# Designing a minibinder for a TonB C-terminal domain-containing protein

The target is a TonB C-terminal domain-containing protein from Brevundimonas.

Target sequence: MNRTVGAAVLGTIIVGSGATAFAEDKARPKRLPVVVENPAWVVPPQVDGDDYPIFAAYLGVNGSVSLECMVTPQGSPENCLVKDERPTGLGFGDAAKRIILRHRLTPRRVNGVATPAKFVVRLPFTADFEEPEDAAPPPTTPWTGPEPSAPQLANARAVIEAVGIPSVAERLGLDELPESRRTAIQAWATELFPPDAELAEALALGMARLWAKEAMDRFVLGTEAPQITEAEARAAYGEPDFTAIDAEMKRRYCAAYDCGDARK

Starting binder sequence: MFKKDFFTEEDREKRRVKHFKKILLDKLKKAASKGISEEEFNLALASVYFQGVGFYPDLKDKEREEILKELKEKLKKIKEEKEKK

Backbone model:
């Protein structure tokens, strides 16, 4: 008389039960049926853009995770274990845990009484990324305005230095990866990407071209920033094309590690 | 939030922008932990904003204003917590 009801959205919830009674004589008292209600998602989980591992998204690599969790009588998931992660080493397992721990289920109920239960959920991380070689490059427009004075450029450098620029490791989200993979990818990035000092100088030059010291001082004092068009920003800062670097990073990664995709 | 089954190129770009904002906010917090003046707070905010123009020149002015507002609110909270100590 056991019922097992699985409910799945984005993933499968499996709750197993079963029992049989021995053969009974005909004089046994009637028993009320045991009613089991299995857990179900209150709101179906979805992989949000904020949940996708940074480096996996950078590479355009798909993934899949299976978790085994407990659900409390209050409907809260807890104690999630990664049972399967494909591919490993890109942070999909931890991303899946974060997604599931933010969701709620209806609890398992036995004759209306909420009880703890195990459940299994599978989360796909599925992407439809444009291949780098198929992307149209952005238009380029050379800077035709005045070049900044040395004091203006020095001021812009000081603004950049107030917090520094993000390292390539930070921009690629390498902290989500195992240390051994971080080391290899950092070495490739050091070889392939422009030095951070060149990027910092390009940012300072773009600032100095567009904004006089007086305008930057007004921004610092809490006035609204001057308006700028996309074309002016692209021209003043320059537009590095990272398409070839990004493709080579993916090629090296997928040659060294399982990335789940046979494409180069 | 998007209502689709797949993570698209647009979603990838939005993820990059949000990650960049988080990195720069963490740098602001690290700088603030060293006992930073109001002038230094404002200079750090300017650094984040103008770097954002360079990294993402295609953001609309309204989107930049929303990011700036969020960053100002977070810096104000950091400054207030420091002054209470």
């Amino acid at each position: 008389m056991n019922r097992t009801v699985g409910a799945a959205v984005l993933g499968t919830i499996i709750v197993g039960s079963g029992a049989t009674a021995f053969a009974e004589d005909k004089a046994r008292p009637k028993r009320l049926p045991v009613v089991v209600e299995n857990p179900a998602w209150v709101v179906p989980p979805q992989v949000d853009g904020d949940d996708y591992p940074i480096f996996a998204a950078y590479l355009g690599v798909n993934g899949s995770v299976s978790l085994e969790c407990m659900v409390t009588p209050q409907g809260s998931p807890e104690n999630c274990l990664v049972k399967d992660e494909r591919p490993t080493g890109l942070g999909f397992g931890d991303a899946a845990k974060r997604i599931i721990l933010r969701h709620r289920l209806t609890p398992r109920r036995v004759n209306g009484v909420a009880t703890p239960a195990k459940f299994v959920v599978r989360l796909p991380f599925t992407a439809d990324f444009e291949e780098p070689e198929d992307a149209a490059p952005p238009p380029t427009t050379p800077w035709t305005g005045p070049e900044p004075s040395a004091p203006q450029l020095a001021n812009a450098r000081a603004v950049i230095e107030a917090v520094g620029i993000p390292s390539v490791a930070e921009r690629l989200g390498l902290d989500e990866l195992p240390e051994s993979r971080r080391t290899a990818i950092q070495a490739w990035a050091t070889e392939l990407f422009p030095p951070d000092a060149e990027l910092a100088e390009a940012l300072a030059l773009g600032m100095a071209r567009l904004w006089a010291k007086e305008a930057m001082d007004r921004f610092v004092l809490g006035t609204e920033a001057p308006q700028i068009t996309e074309a002016e920003a692209r021209a003043a800062y320059g537009e590095p094309d990272f398409t070839a670097i990004d493709a080579e990073m993916k090629r090296r990664y997928c040659a060294a590690y399982d990335c789940g995709d046979a494409r180069k | 939030m998007f209502k689709k089954d797949f993570f698209t190129e647009e979603d990838r770009e939005k993820r990059r922008v949000k990650h960049f904002k988080k990195i720069l906010l963490d740098k602001l917090k690290k700088a603030a932990s060293k006992g930073i003046s109001e002038e230094e707070f404002n200079l750090a905010l300017a650094s984040v904003y103008f770097q954002g123009v360079g990294f993402y020149p295609d953001l609309k002015d309204k989107e930049r204003e929303e990011i700036l507002k969020e960053l100002k609110e977070k810096l104000k909270k950091i400054k207030e917590e420091k002054e209470k100590k």

Every structure and outcome here is computed, and none rests on a binding measurement.

## 1. Phe50Ala and Asp61Phe

Binder Phe50, in helix 2, rests against target Met207, Trp211, Met216 and Phe219, while Asp61, in helix 3, touches target Gln227. Predicted binding is essentially unchanged, so the starting design stays. Ala50 still reaches Met207 and Trp211, and Phe61 still meets Gln227. The large ring at position 50 may be dispensable, unless Phe61 compensates.

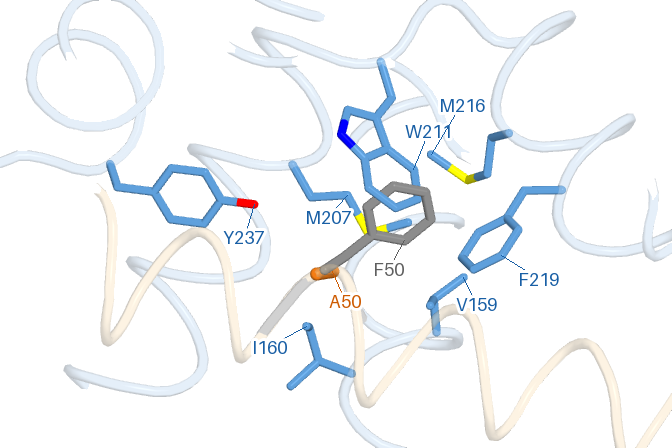
Phe50Ala near target Met207, Trp211, Met216 and Phe219, with the old side chain gray, the new one orange and target residues blue. The close-ups each come from a single predicted structure, whose polar contacts are dashed; the text follows the consensus of the predictions, so the two can differ.

## 2. Arg15Ser and Leu24Glu

In helix 1, binder Arg15 hydrogen-bonds to the backbone of target Gly49, Asp50 and Tyr52 and lies against Ile54. Binder Leu24 touches target Pro166. The variant is expected to be a far weaker binder, with no reliable placement on the target. Serine may be too short to cover Ile54, or glutamate too polar beside Pro166.

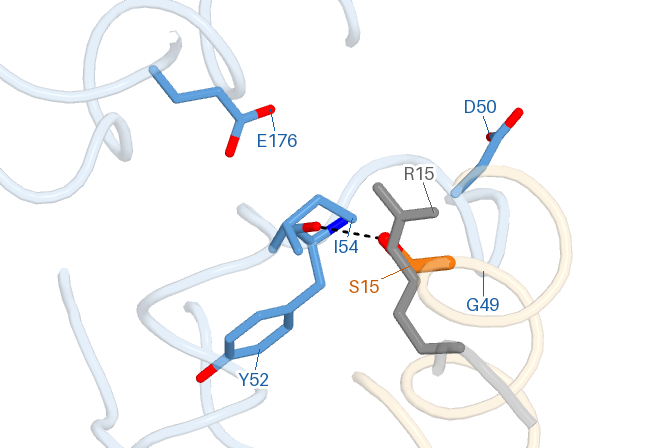
Arg15Ser near target Gly49, Asp50, Tyr52 and Ile54.

## 3. Glu9Tyr, Leu24Pro and Val53Ile

Binder Glu9 hydrogen-bonds to the backbone of target Glu130, Leu24 meets Pro166, and Val53 sits against Trp211, Ile228 and Tyr237. These substitutions are predicted to be severely damaging, and no dependable complex emerges. Proline is a plausible culprit because it would disrupt helix 1.

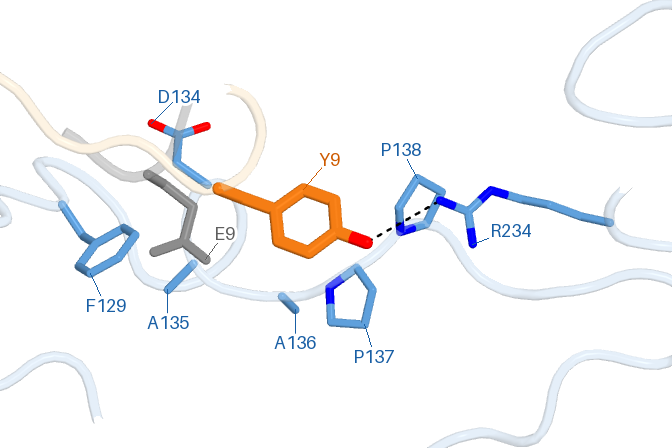
Glu9Tyr with target Phe129 and Asp134 to Pro138.

## 4. Arg15Leu and Asp58Glu

Binder Arg15 bonds to the target backbone around Asp50, and Asp58, in the loop after helix 2, touches target Glu230. This variant is predicted to bind more tightly and becomes the best design so far.

Leu15 gives up the hydrogen bonds but nestles against target Asp50, Tyr52 and Ile54, suggesting that nonpolar coverage suffices here. Glu58 trades a like-charged neighbor for a salt bridge with target Arg234. Either substitution could supply the gain.

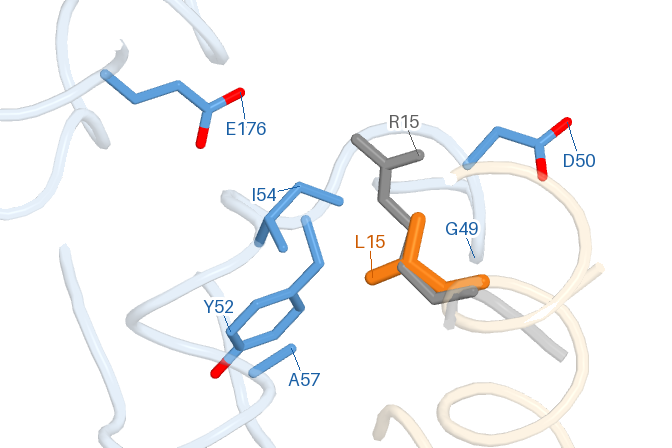
Arg15Leu near target Asp50, Tyr52 and Ile54.

## 5. Leu24Phe and Pro57Tyr

Binder Leu24 contacts target Pro166, and loop residue Pro57 lies on target Ala233 and Arg234. Predicted binding is weaker than for the best design so far. Both rings keep those partners, and Tyr57 adds Glu239, so the contacts do not explain the decline. Losing proline may loosen the loop.

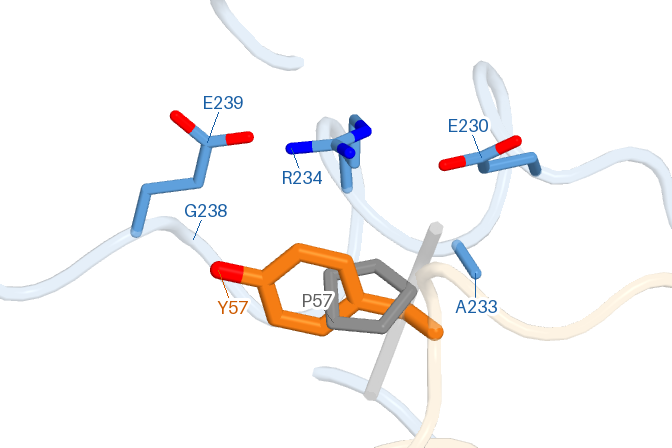
Pro57Tyr near target Ala233, Arg234 and Glu239.

## 6. Ile23Met, Ser47Trp and Arg64Trp

Binder Ile23 touches target Pro166 and Glu170, and Arg64 grazes Ile228. Binder Ser47 fits against target Val159 and Val163, hydrogen-bonding to the backbone of Val159 and Ile160. The variant is predicted to bind much more weakly.

Met23 adds target Arg171, Trp64 finds no lasting partner, and Trp47 reaches Ile165 and Met207. The binder shifts, and its Phe50 loses target Met207 and Tyr237. Tryptophan is probably too bulky for position 47.

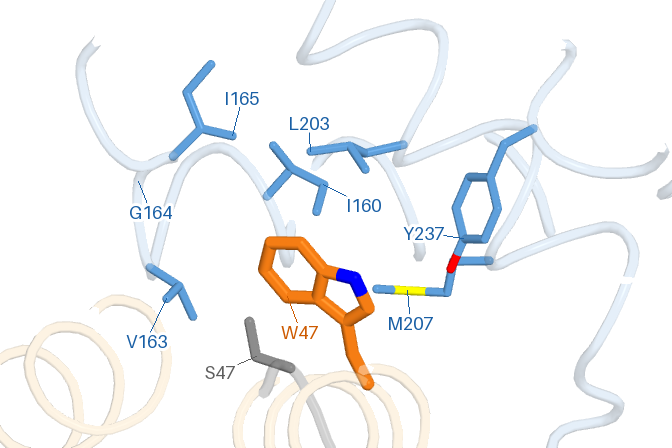
Ser47Trp among target Ile160, Val163, Ile165 and Met207.

## 7. Phe7Leu, Leu15Arg and Pro57Asp

Binder Phe7 lies among target Gly49, Tyr52, Ala127 and Phe129, its backbone pairing with Thr126 and Asp128. Leu15 covers target Ile54, and Pro57 meets Ala233 and Arg234. Predicted binding is far weaker, with no credible docked structure. Arg15 worked in the starting design, so suspicion falls mainly on losing the aromatic ring or the proline.

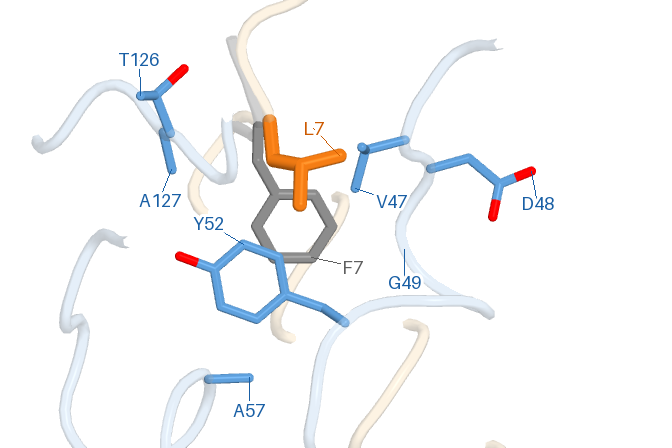
Phe7Leu near target Gly49, Tyr52 and Ala127.

## 8. Asp5Trp, Leu43Arg and Tyr49Asn

Binder Asp5 brushes target Thr126, Leu43 contacts Val159 and Ala162, and Tyr49 rests on Phe219, Ala225 and Pro226. A much weaker binder is expected from this set. Trp5 finds target Val47, Leu123 and Pro124, but the binder moves, Arg43 loses Val159, and Asn49 loses Pro226. Polar side chains probably suit these nonpolar patches poorly.

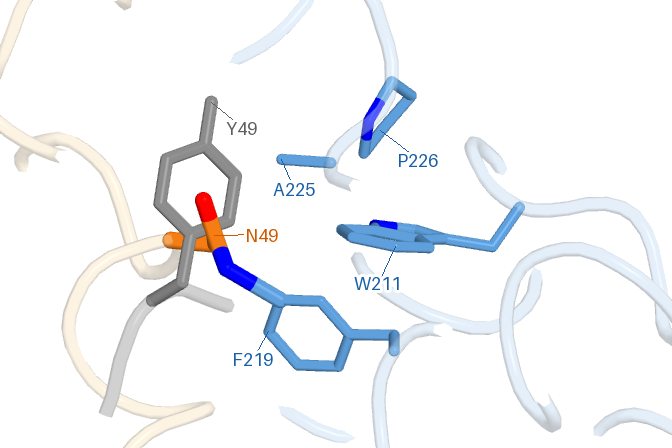
Tyr49Asn near target Phe219, Ala225 and Pro226.

## 9. Lys18Asn and Pro57Lys

Binder Lys18 forms a salt bridge with target Asp50, while Pro57 sits on Ala233 and Arg234. The pair is predicted to be highly damaging. Asn18 loses the salt bridge, and Lys57 leaves its site, only skimming target Glu230. Repulsion from Arg234 may add to the cost of removing proline.

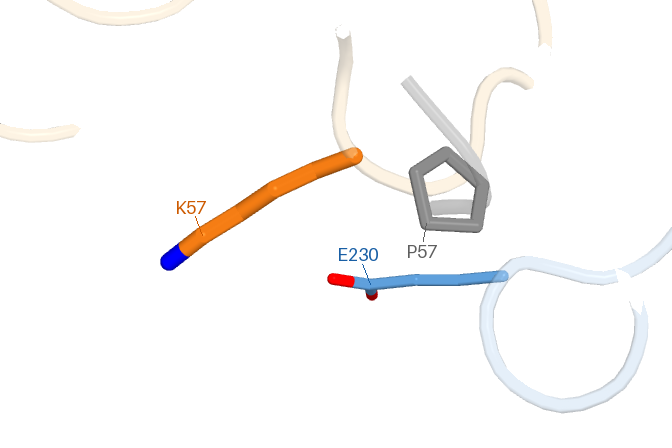
Pro57Lys beside target Glu230, with the old binder laid onto the new pose.

## 10. Phe6Lys and Leu68Phe

Binder Phe6 touches target Thr126 and Asp128, and Leu68, in helix 3, touches target Phe219. The substitutions are predicted to be tolerated, without gain, and neither is kept. Both new residues retain the old partners, which suggests that position 6 needs no ring.

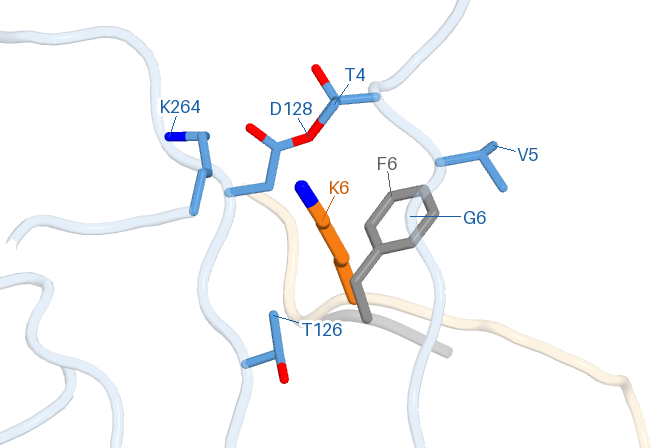
Phe6Lys near target Thr126 and Asp128.

## 11. Arg12Leu, Ile23Lys and Phe50Arg

Binder Arg12 bonds to the backbone of target Ala57 and Tyr58 and touches Phe129. Ile23 lies on target Pro166 and Glu170, and Phe50 faces the pocket around Met207 and Phe219. Predicted binding is far weaker, and the binder has no convincing position. Since alanine was tolerated at position 50, burying a charge there is a likelier problem than losing the ring, though the other substitutions may contribute.

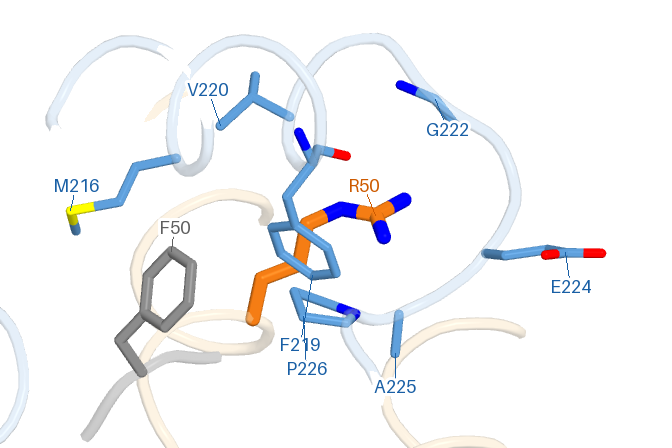
Phe50Arg near target Met216, Phe219 and Pro226, with the variant laid onto the earlier design's pose.

## 12. Arg12Tyr and Tyr49Val

Binder Arg12 contacts target Ala57, Tyr58 and Phe129, while Tyr49 covers Phe219, Ala225 and Pro226. The variant is predicted to bind about as tightly as the best design so far, which stays. Tyr12 lies against the same residues without the hydrogen bonds, and Val49 keeps only Pro226. Nonpolar contact may be enough at both sites.

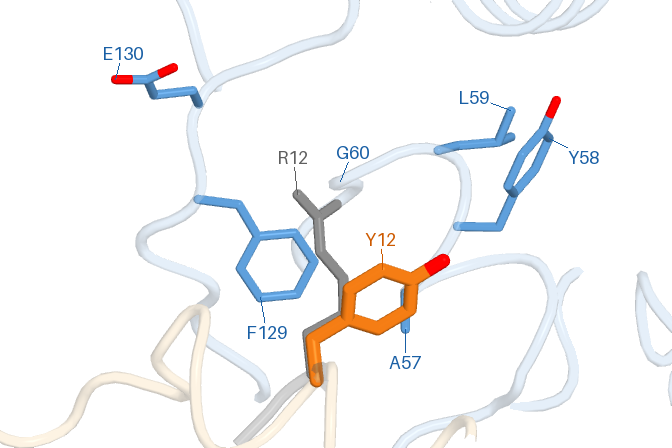
Arg12Tyr near target Ala57, Tyr58 and Phe129.

## 13. Asn42Asp, Leu43Ile and Glu58Pro

Binder Asn42 touches target Val220, Leu43 meets Val159 and Ala162, and Glu58 pairs with Arg234. This variant is expected to be a much weaker binder. Asp42 slips off Val220, Ile43 loses Ala162, and Pro58 touches Glu230 with no salt bridge. Other helix 2 contacts also disappear, so the helix may be seated less well.

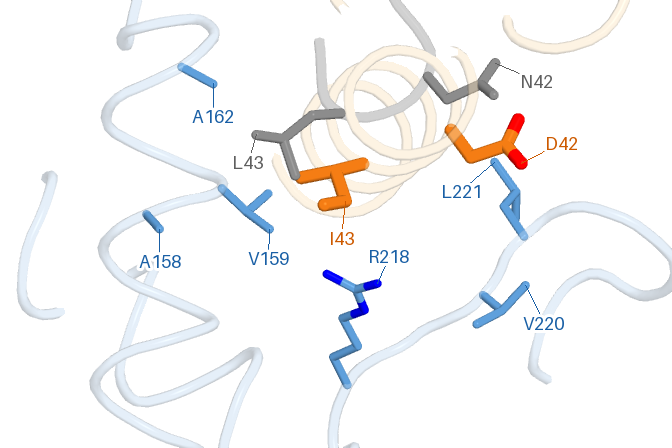
Leu43Ile and Asn42Asp near target Val159, Ala162, Val220 and Leu221.

## 14. Phe20Met, Glu65Asn and Leu68Phe

Binder Phe20 contacts target Pro166, Glu65 lightly touches Ala225 and Gln227, and Leu68 meets Phe219. Together the substitutions are predicted to be advantageous, giving a new best design so far.

Flexible Met20 adds target Arg171, and Phe68 spreads across Phe219, Gly222, Glu224 and Ala225, while Asn65 stays peripheral. Leu68Phe brought no gain in variant 10, so it may depend on its companions. Removing the charge at position 65 could ease the approach to this acidic loop.

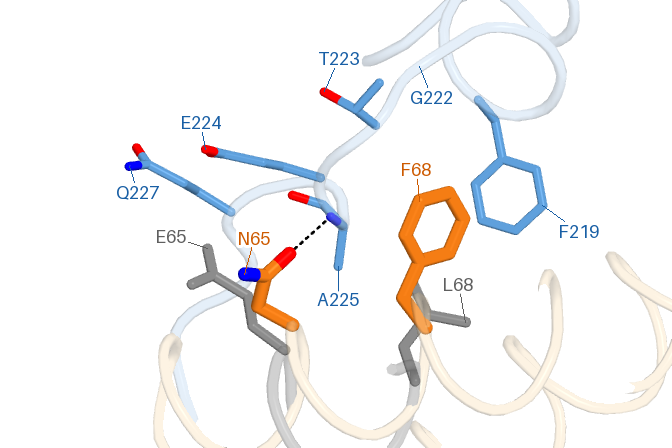
Leu68Phe and Glu65Asn near target Phe219, Gly222, Glu224 and Ala225.

## 15. Arg12Lys and Ser47Ala

Binder Arg12 bonds to the backbone of target Ala57 and touches Phe129, while Ser47 bonds to the backbone of Val159. Predicted binding is much the same, and the pair is not adopted. Lys12 keeps its hydrogen bond but loses Phe129. Ala47 still fits against target Val159 and Val163, suggesting that small size matters more than the hydroxyl.

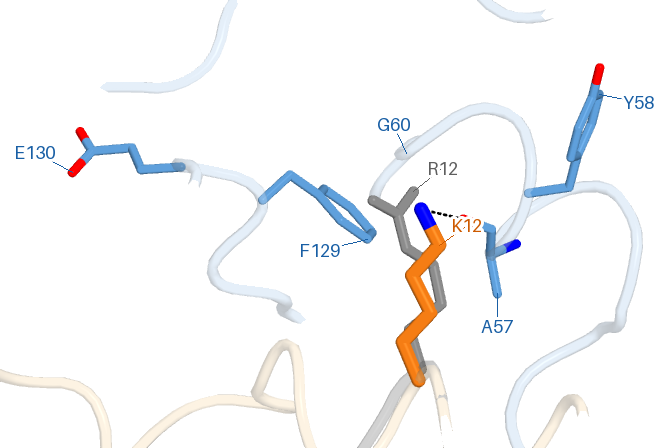
Arg12Lys near target Ala57 and Phe129.

## What this target wants from a binder

The best design overall is variant 14, which carries Arg15Leu, Phe20Met, Asp58Glu, Glu65Asn and Leu68Phe and is predicted to bind more tightly than the starting design.

Final binder sequence: MFKKDFFTEEDREKLRVKHMKKILLDKLKKAASKGISEEEFNLALASVYFQGVGFYPELKDKERNEIFKELKEKLKKIKEEKEKK

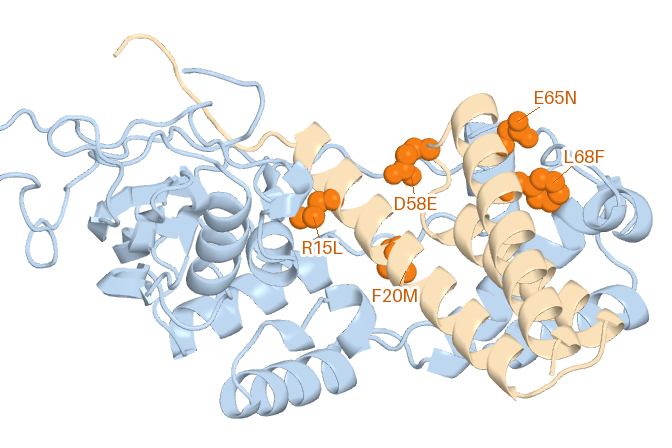
The final complex, with the target pale blue, the binder pale orange and substituted side chains as orange spheres.

Because substitutions came in groups, preferences at individual positions are inferences. Near the binder's N-terminus, the predictions favor aromatic Phe7 beside target Tyr52, nonpolar Leu15 on Ile54, and positive Lys18 opposite Asp50. Binder Met20, Ile23 and Leu24 supply nonpolar cover for target Pro166.

In helix 2, they favor a small residue at position 47 against target Val159 and Val163, leucine at 43, and hydrophobic side chains at 49 and 50 near target Phe219. Beyond it, they favor Pro57 on target Ala233 and Arg234, and Phe68, accompanied by Asn65, against the loop following Phe219. Glu58 may help, although its salt bridge is not among the final modelled contacts.

Binder positions 6 and 12 appear permissive. The predictions argue against bulk at 47, charges on nonpolar patches, proline within helix 1, and replacing Pro57.